# Nanobody replacements at the surface of PqqD

A tyrosine on a strand of coenzyme PQQ synthesis protein D (PqqD), from Actinomycetes, stood at the centre of this binding site. Three side chains of the starting nanobody gathered around it, and a fourth residue paired with its backbone.

Target sequence: METFLRSELELAVTEYGAVLLDLRDGQYWQLSRTAARVVQALRDGRGRDGAVADLTSHFDVAVERARQDVDTLLDELRSAGLAVR

Starting nanobody: QVQLVESGGGSVQAGGSLRLSCAASGSTSNLLIMGWFRQAPGKEREGVAALVVDIDSAYYANSVKGRFTVSLDNAKNTVYLQMNSLKPEDTALYYCAAVKPRDGYVHRGGEFAYWGQGTQVTVSA

Structure prediction before any mutation:
Amino acid sequence: METFLRSELELAVTEYGAVLLDLRDGQYWQLSRTAARVVQALRDGRGRDGAVADLTSHFDVAVERARQDVDTLLDELRSAGLAVR
Amino acid sequence: QVQLVESGGGSVQAGGSLRLSCAASGSTSNLLIMGWFRQAPGKEREGVAALVVDIDSAYYANSVKGRFTVSLDNAKNTVYLQMNSLKPEDTALYYCAAVKPRDGYVHRGGEFAYWGQGTQVTVSA
Repeated sequence: METFLRSELELAVTEYGAVLLDLRDGQYWQLSRTAARVVQALRDGRGRDGAVADLTSHFDVAVERARQDVDTLLDELRSAGLAVR
Repeated sequence: QVQLVESGGGSVQAGGSLRLSCAASGSTSNLLIMGWFRQAPGKEREGVAALVVDIDSAYYANSVKGRFTVSLDNAKNTVYLQMNSLKPEDTALYYCAAVKPRDGYVHRGGEFAYWGQGTQVTVSA
């Protein structure tokens, strides 16, 4: 099952990560740099594999660790209500 | 630790303009987001506009895009909401709100931590 971001969210990339905004509900989410990369990959349609590639490229981590981190972050995004499926 | 004081509300006819101000004081050096919210009688409070402070990027609700502009004067620690082409549907109590950064991978804010007392905007037909 593929994970997609909610389409209504505005993404603001910052020096320390990112902010997602849903002004219709008045809600926001603060993302770490790692989480921001995962969210950007999802938004670009690059999915889980794209997020893993971004982490290994930008954070000098092994692929197995990157997969674990991405899966954890996807679960957190779903729990926070940011991801469809 | 952060105090927010709104001003600039009032009554105008449809098509008119108002400029709201929100002066921030206290520990303001690291605010993450400053935003404007509004609540009409019998309705839920809704977001109107928000500014992500460190990159000076503004975001707007669809109902106000093209009519409202949010901006920040860093020297005065004041955020403004310029409201043009006002409609009766814009009648509401307008609140300034702010939040500071928190630690964590994904941190749902949900609610802004600091709120002003609100300023009334009334737009007559």

All structures and outcomes here were computed, and none was confirmed by experiment. Residues are numbered sequentially along each chain, without an antibody numbering scheme.

That tyrosine, Tyr28, formed a largely nonpolar patch with target Ala12, Val19 and Leu21, covered by the nanobody's three binding loops (CDR1, CDR2 and CDR3). CDR3 also made backbone hydrogen bonds to target Tyr28, Gln30 and Ser32, and reached Leu31 and the helical Leu73. Each round altered the working design, the best nanobody up to that point.

Round 1. Ile33Thr in CDR1 and Val106Leu in CDR3 together brought a large predicted loss. Ile33 had rested against target Val19 and Tyr28, and Val106 against Leu31. The variant could not be placed reliably on the target. Threonine may have covered the nonpolar patch poorly, but the two effects could not be separated.

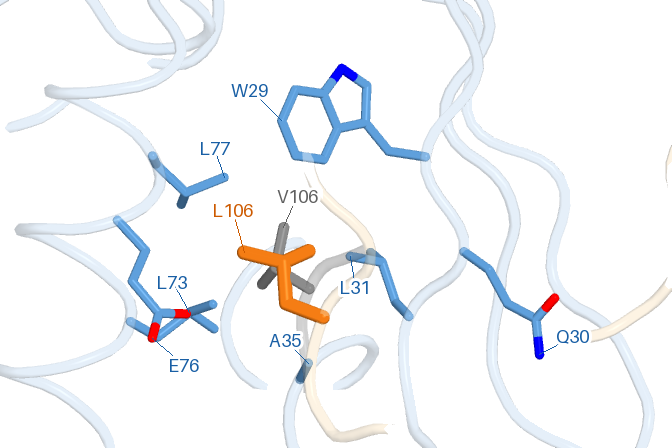
Val106Leu near target Leu31, Leu73 and Leu77, with the old side chain gray, the new one orange and target residues blue. Only one of the repeated predictions is pictured each time, with dashes for its possible hydrogen bonds; the description keeps to bonds found in a majority of the models.

Round 2. Ile55Tyr in CDR2 underperformed in silico. Isoleucine had only grazed target Ala12, Val13 and Thr14, and the variant's binding position was uncertain. Such sparse contacts did not explain the loss.

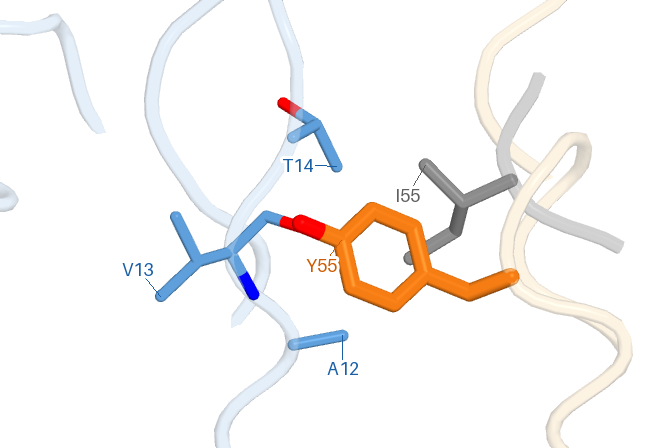
Ile55Tyr beside target Ala12, Val13 and Thr14.

Round 3. Ile55Phe, with Gly110Leu in CDR3, left predicted binding about the same. Both positions had been marginal. Now Phe55 lay against target Val13, Thr14 and Glu15, while Leu110 touched Tyr28 and paired with its backbone. However, binder Leu32 and Ile33 lost target Val19, and binder Tyr105 lost its backbone bond to Ser32, perhaps cancelling the additions.

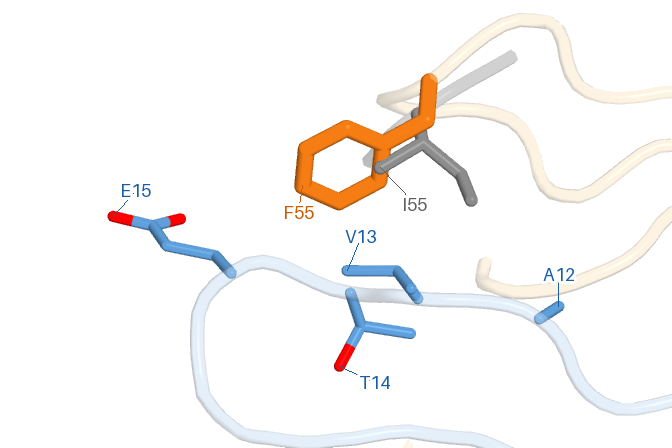
Ile55Phe beside target Val13, Thr14 and Glu15.

Round 4. His107Ser in CDR3 made no appreciable difference in silico. Serine preserved the backbone hydrogen bond to target Gln30, and binder Ile55 gained contact with Thr14. A bond between backbones needs no particular side chain, which probably explained the tolerance in this arrangement of the loop.

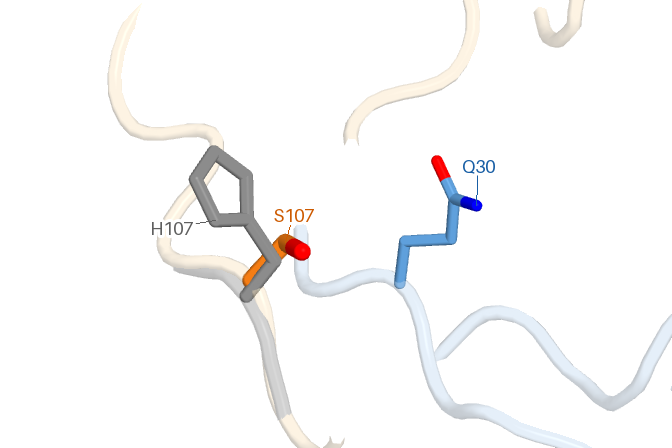
His107Ser next to target Gln30.

Round 5. Leu32Lys in CDR1 was predicted to impair binding severely. Leucine had nestled against target Val19 and Gln30, and no dependable complex emerged with lysine. Burying a charge without a partner is costly, so lysine was plausibly a poor neighbour for the valine.

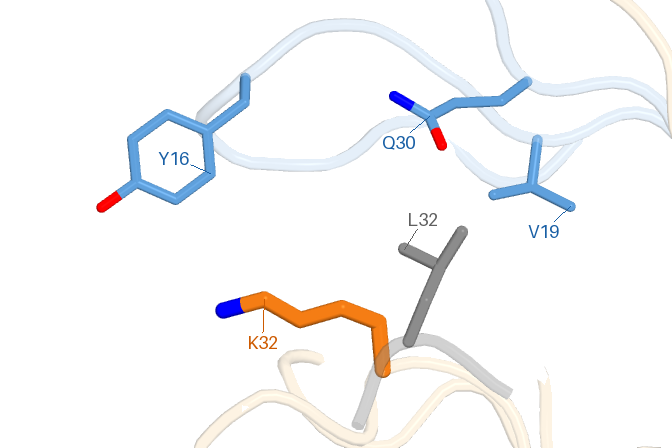
Leu32Lys laid onto the earlier design's pose, near target Tyr16, Val19 and Gln30.

Round 6. Phe112Thr in CDR3 produced a predicted loss. Phenylalanine had leaned on target Tyr28, whereas the variant's placement was unresolved. A small polar side chain probably could not supply the broad surface that an aromatic ring offered the tyrosine.

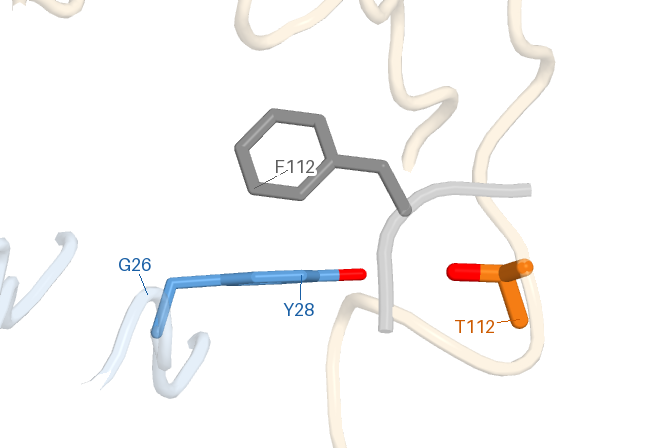
Phe112Thr superimposed on the earlier pose, with target Gly26 and Tyr28.

Round 7. Leu32His and Ile33Glu were together predicted to diminish binding. The original pair had covered target Val19, Tyr28 and Gln30, and the new pair gave no trustworthy arrangement. This suggested again that polar groups suited this part of CDR1 poorly, although neither replacement could be blamed individually.

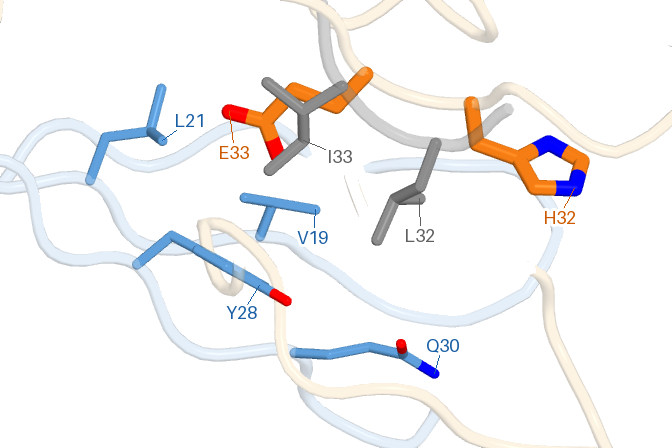
Leu32His and Ile33Glu overlaid on the earlier pose, among target Val19, Leu21, Tyr28 and Gln30.

Round 8. Arg102Val in CDR3 performed much like the working design in silico. Valine retained the hydrogen bond from its backbone to target Gln30, and binder Gly110 gained a backbone bond with Tyr28. Arginine's length and charge therefore appeared dispensable.

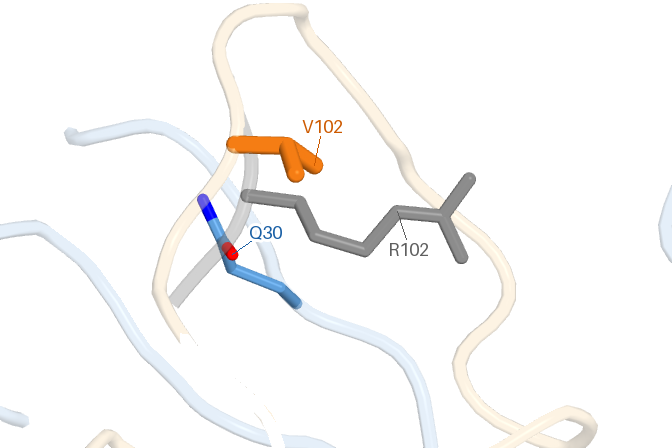
Arg102Val next to target Gln30.

Round 9. With Tyr105Leu in CDR3, predicted binding held steady. The backbone bond to target Ser32 survived, while packing against Thr34 and Leu73 disappeared, suggesting that the ring had contributed little. The starting nanobody remained the working design.

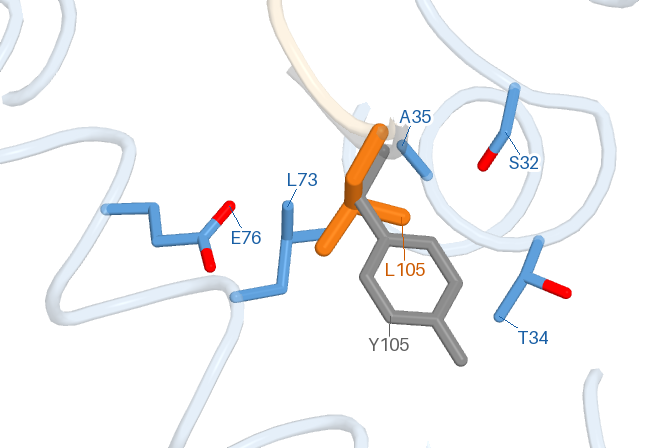
Tyr105Leu near target Ser32, Thr34 and Leu73.

Round 10. Val106Glu yielded a predicted gain and was carried forward. Valine had sat against target Leu31, but glutamate only brushed Glu76. Elsewhere, binder Leu32 met target Tyr28, Ile55 met Thr14, and Gly110 paired with the Tyr28 backbone. Binder Ile33, Tyr59 and Arg108 lost their packing against Val19, Leu21 and Trp29, respectively. Glutamate's own contacts did not explain the gain, which may have come from CDR3 settling differently.

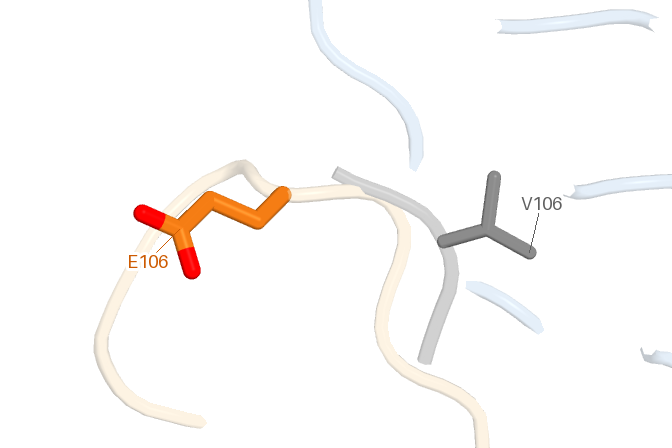
Val106Glu with the old binder laid onto the new pose and no target residue close enough to draw.

Round 11. Pro101Phe and Arg102Ala in CDR3 were predicted to improve binding, and both joined the working design. Proline had scarcely reached target Gln30, whereas phenylalanine pressed against both Gln30 and Tyr16. Alanine kept the backbone bond to Gln30. Binder Ile33 also regained target Val19, and Glu106 formed hydrogen bonds to Ser32. Aromatic packing was a plausible contributor, though neither replacement was tested alone.

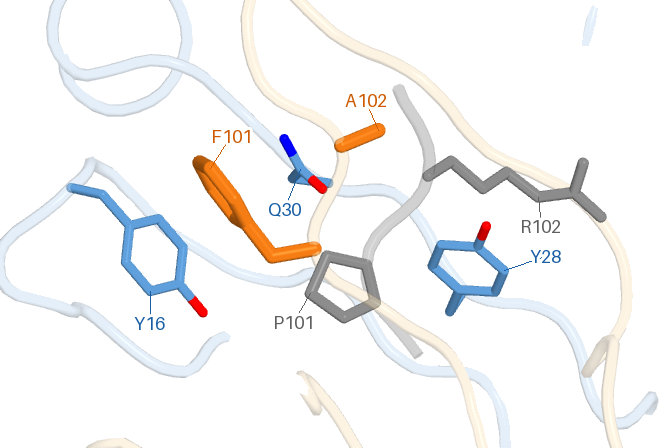
Pro101Phe and Arg102Ala near target Tyr16, Tyr28 and Gln30.

Round 12. Gly110Ile was roughly neutral in silico and was not kept. Isoleucine preserved the backbone bond to target Tyr28 and added packing along Tyr28, Trp29 and Gln30, while binder Arg108 gained contacts with Gln30. However, framework Phe37 traded target Gly26 for Tyr28, framework Gly47 lost its bond to Leu23, and binder Val99 left Tyr28. The added bulk seemed to redistribute contacts without net benefit.

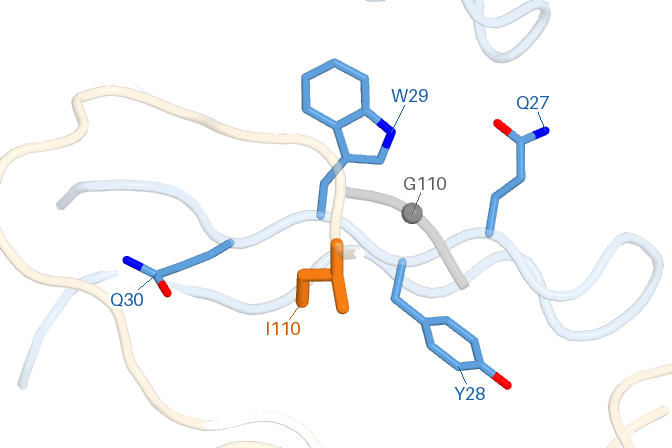
Gly110Ile along target Gln27, Tyr28, Trp29 and Gln30.

Round 13. Tyr59Asn in CDR2, combined with Phe112Gln, underperformed the working design in silico. Tyr59 had covered target Glu10 and Ala12, whereas asparagine bonded to the backbone of Ser7 and Leu9 and touched Leu23. Phe112 had contacted target Leu21 and Gly26, but glutamine merely skimmed the surface. The whole nanobody shifted, with its Ile33 moving from Val19 and Tyr28 to Glu10 and Ala12. One or both rings may have held it in place.

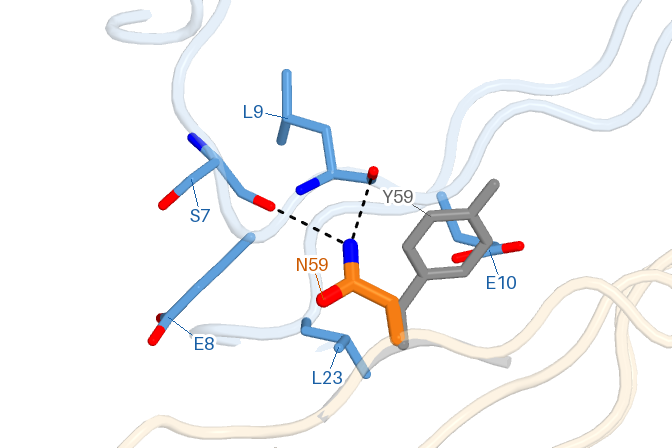
Tyr59Asn with the old binder laid onto the new pose, near target Ser7, Leu9 and Leu23.

Round 14. A predicted loss followed Leu32Ile with Ile55Thr. Leucine's packing against target Val19 and Gln30 dwindled to a faint touch on Val19, and threonine only grazed Thr14, where isoleucine had packed. Binder Val52 lost Ala12, although Asp54 gained a bond to the Glu15 backbone. Because leucine and isoleucine differ only in branching, shape may have mattered at position 32, but the second replacement clouded that inference.

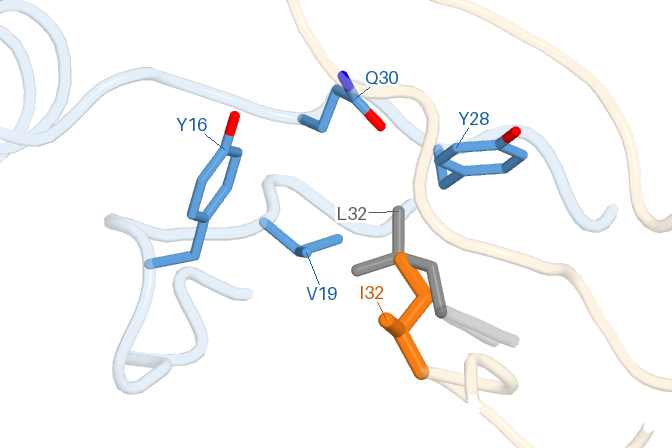
Leu32Ile among target Tyr16, Val19, Tyr28 and Gln30.

Round 15. His107Ile was predicted to boost binding greatly and was adopted. By now histidine lay among target Trp29, Leu31, Leu73 and Glu76, hydrogen bonding to the last, a different setting from round 4. Isoleucine fitted against Leu31, Glu76 and Leu77. Binder Glu106 gained contact with Leu73 while losing one bond to Ser32 and another to Thr34. A nonpolar side chain probably suited this leucine-lined groove between strand and helix well enough to outweigh the lost hydrogen bonds.

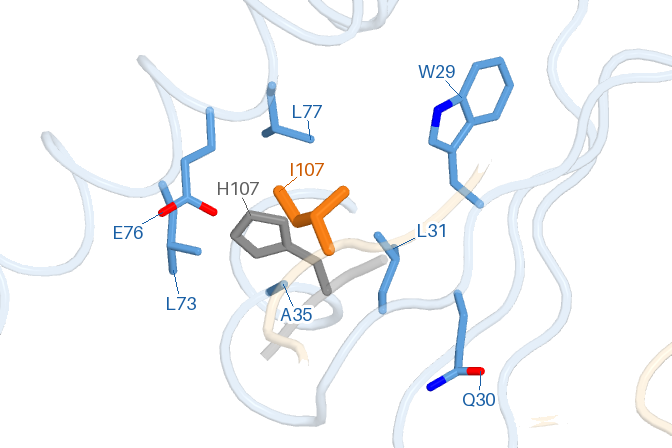
His107Ile among target Leu31, Leu73, Glu76 and Leu77.

Round 16. Val52Phe in CDR2 was predicted to impair binding. Phenylalanine kept valine's contacts with target Ala12 and Val19 and added Leu21. Yet binder Leu32 lost Gln30, Ile33 lost Val19, and Tyr59 lost Ala12 while gaining a bond to the Leu11 backbone. The larger ring apparently gained its contact at its neighbours' expense.

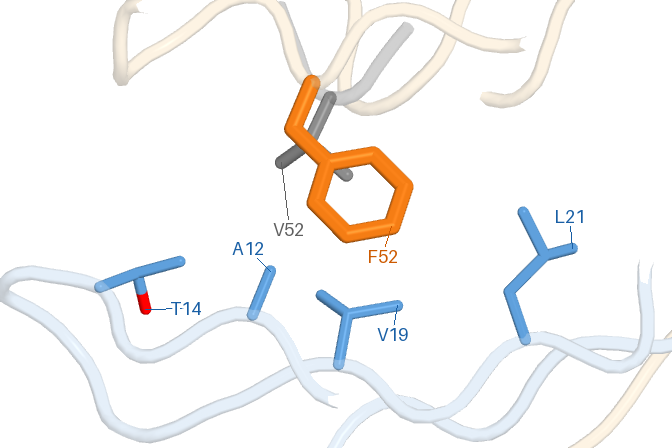
Val52Phe near target Ala12, Val19 and Leu21.

Round 17. Val99Ile and Ile107Val in CDR3 gave a predicted loss. Position 99 still touched target Tyr28, but Val107 reached only Leu31, giving up Glu76 and Leu77. Binder Tyr59 also lost Leu21. Incomplete filling of the groove was a reasonable explanation, although an effect of Val99Ile could not be excluded.

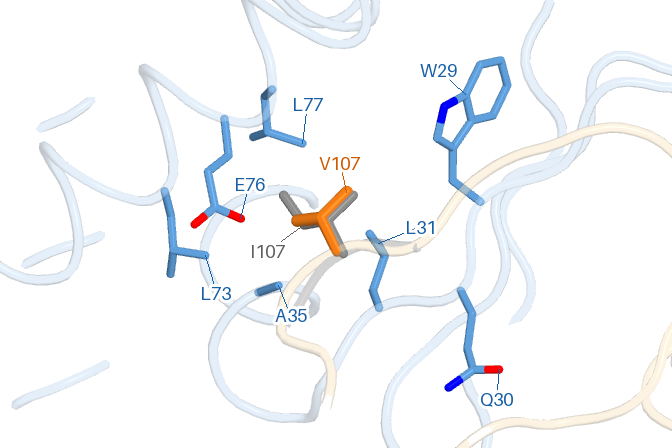
Ile107Val near target Leu31, Glu76 and Leu77.

The best design overall came from round 15 and carried Pro101Phe, Arg102Ala, Val106Glu and His107Ile. It far outperformed the starting nanobody in silico, and its interface was predicted with confidence.

Final nanobody: QVQLVESGGGSVQAGGSLRLSCAASGSTSNLLIMGWFRQAPGKEREGVAALVVDIDSAYYANSVKGRFTVSLDNAKNTVYLQMNSLKPEDTALYYCAAVKFADGYEIRGGEFAYWGQGTQVTVSA

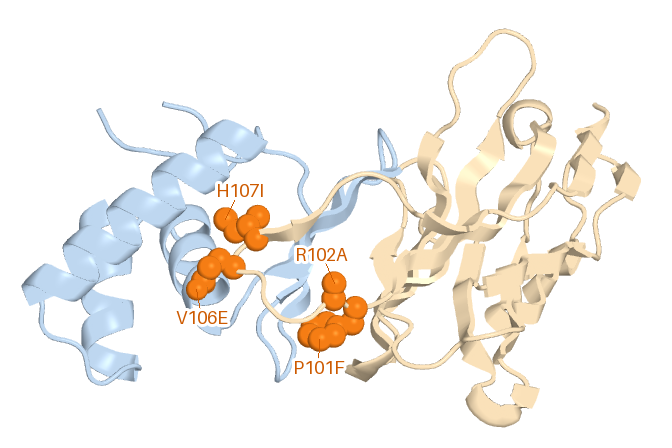
The final complex, with the target pale blue, the binder pale orange and side chains that differ from the start as orange spheres.

Against this target, the predictions favored nonpolar cover for the strands around Val19 and Tyr28. Binder Leu32, Ile33, Val52 and Val99 supplied aliphatic side chains, flanked by aromatic Tyr59, Phe101 and Phe112. They also favored a CDR3 paired with the target backbone. The final bonds to Ser32, Gln30 and Tyr28 came from binder Glu106, Arg108 and Gly110, each one position later than at the start. In that arrangement, isoleucine at 107, reaching target Leu31 and Leu77, gave the largest predicted gain, while a small side chain sufficed at 102.

The predictions disfavored lysine at binder position 32, threonine at 112, phenylalanine at 52 and tyrosine at 55. Paired replacements also cautioned, less directly, against polar residues at 33, loss of the ring at 59 and shortening of Ile107. Extra bulk offered no predicted benefit where it cost neighbouring residues their hold on the target.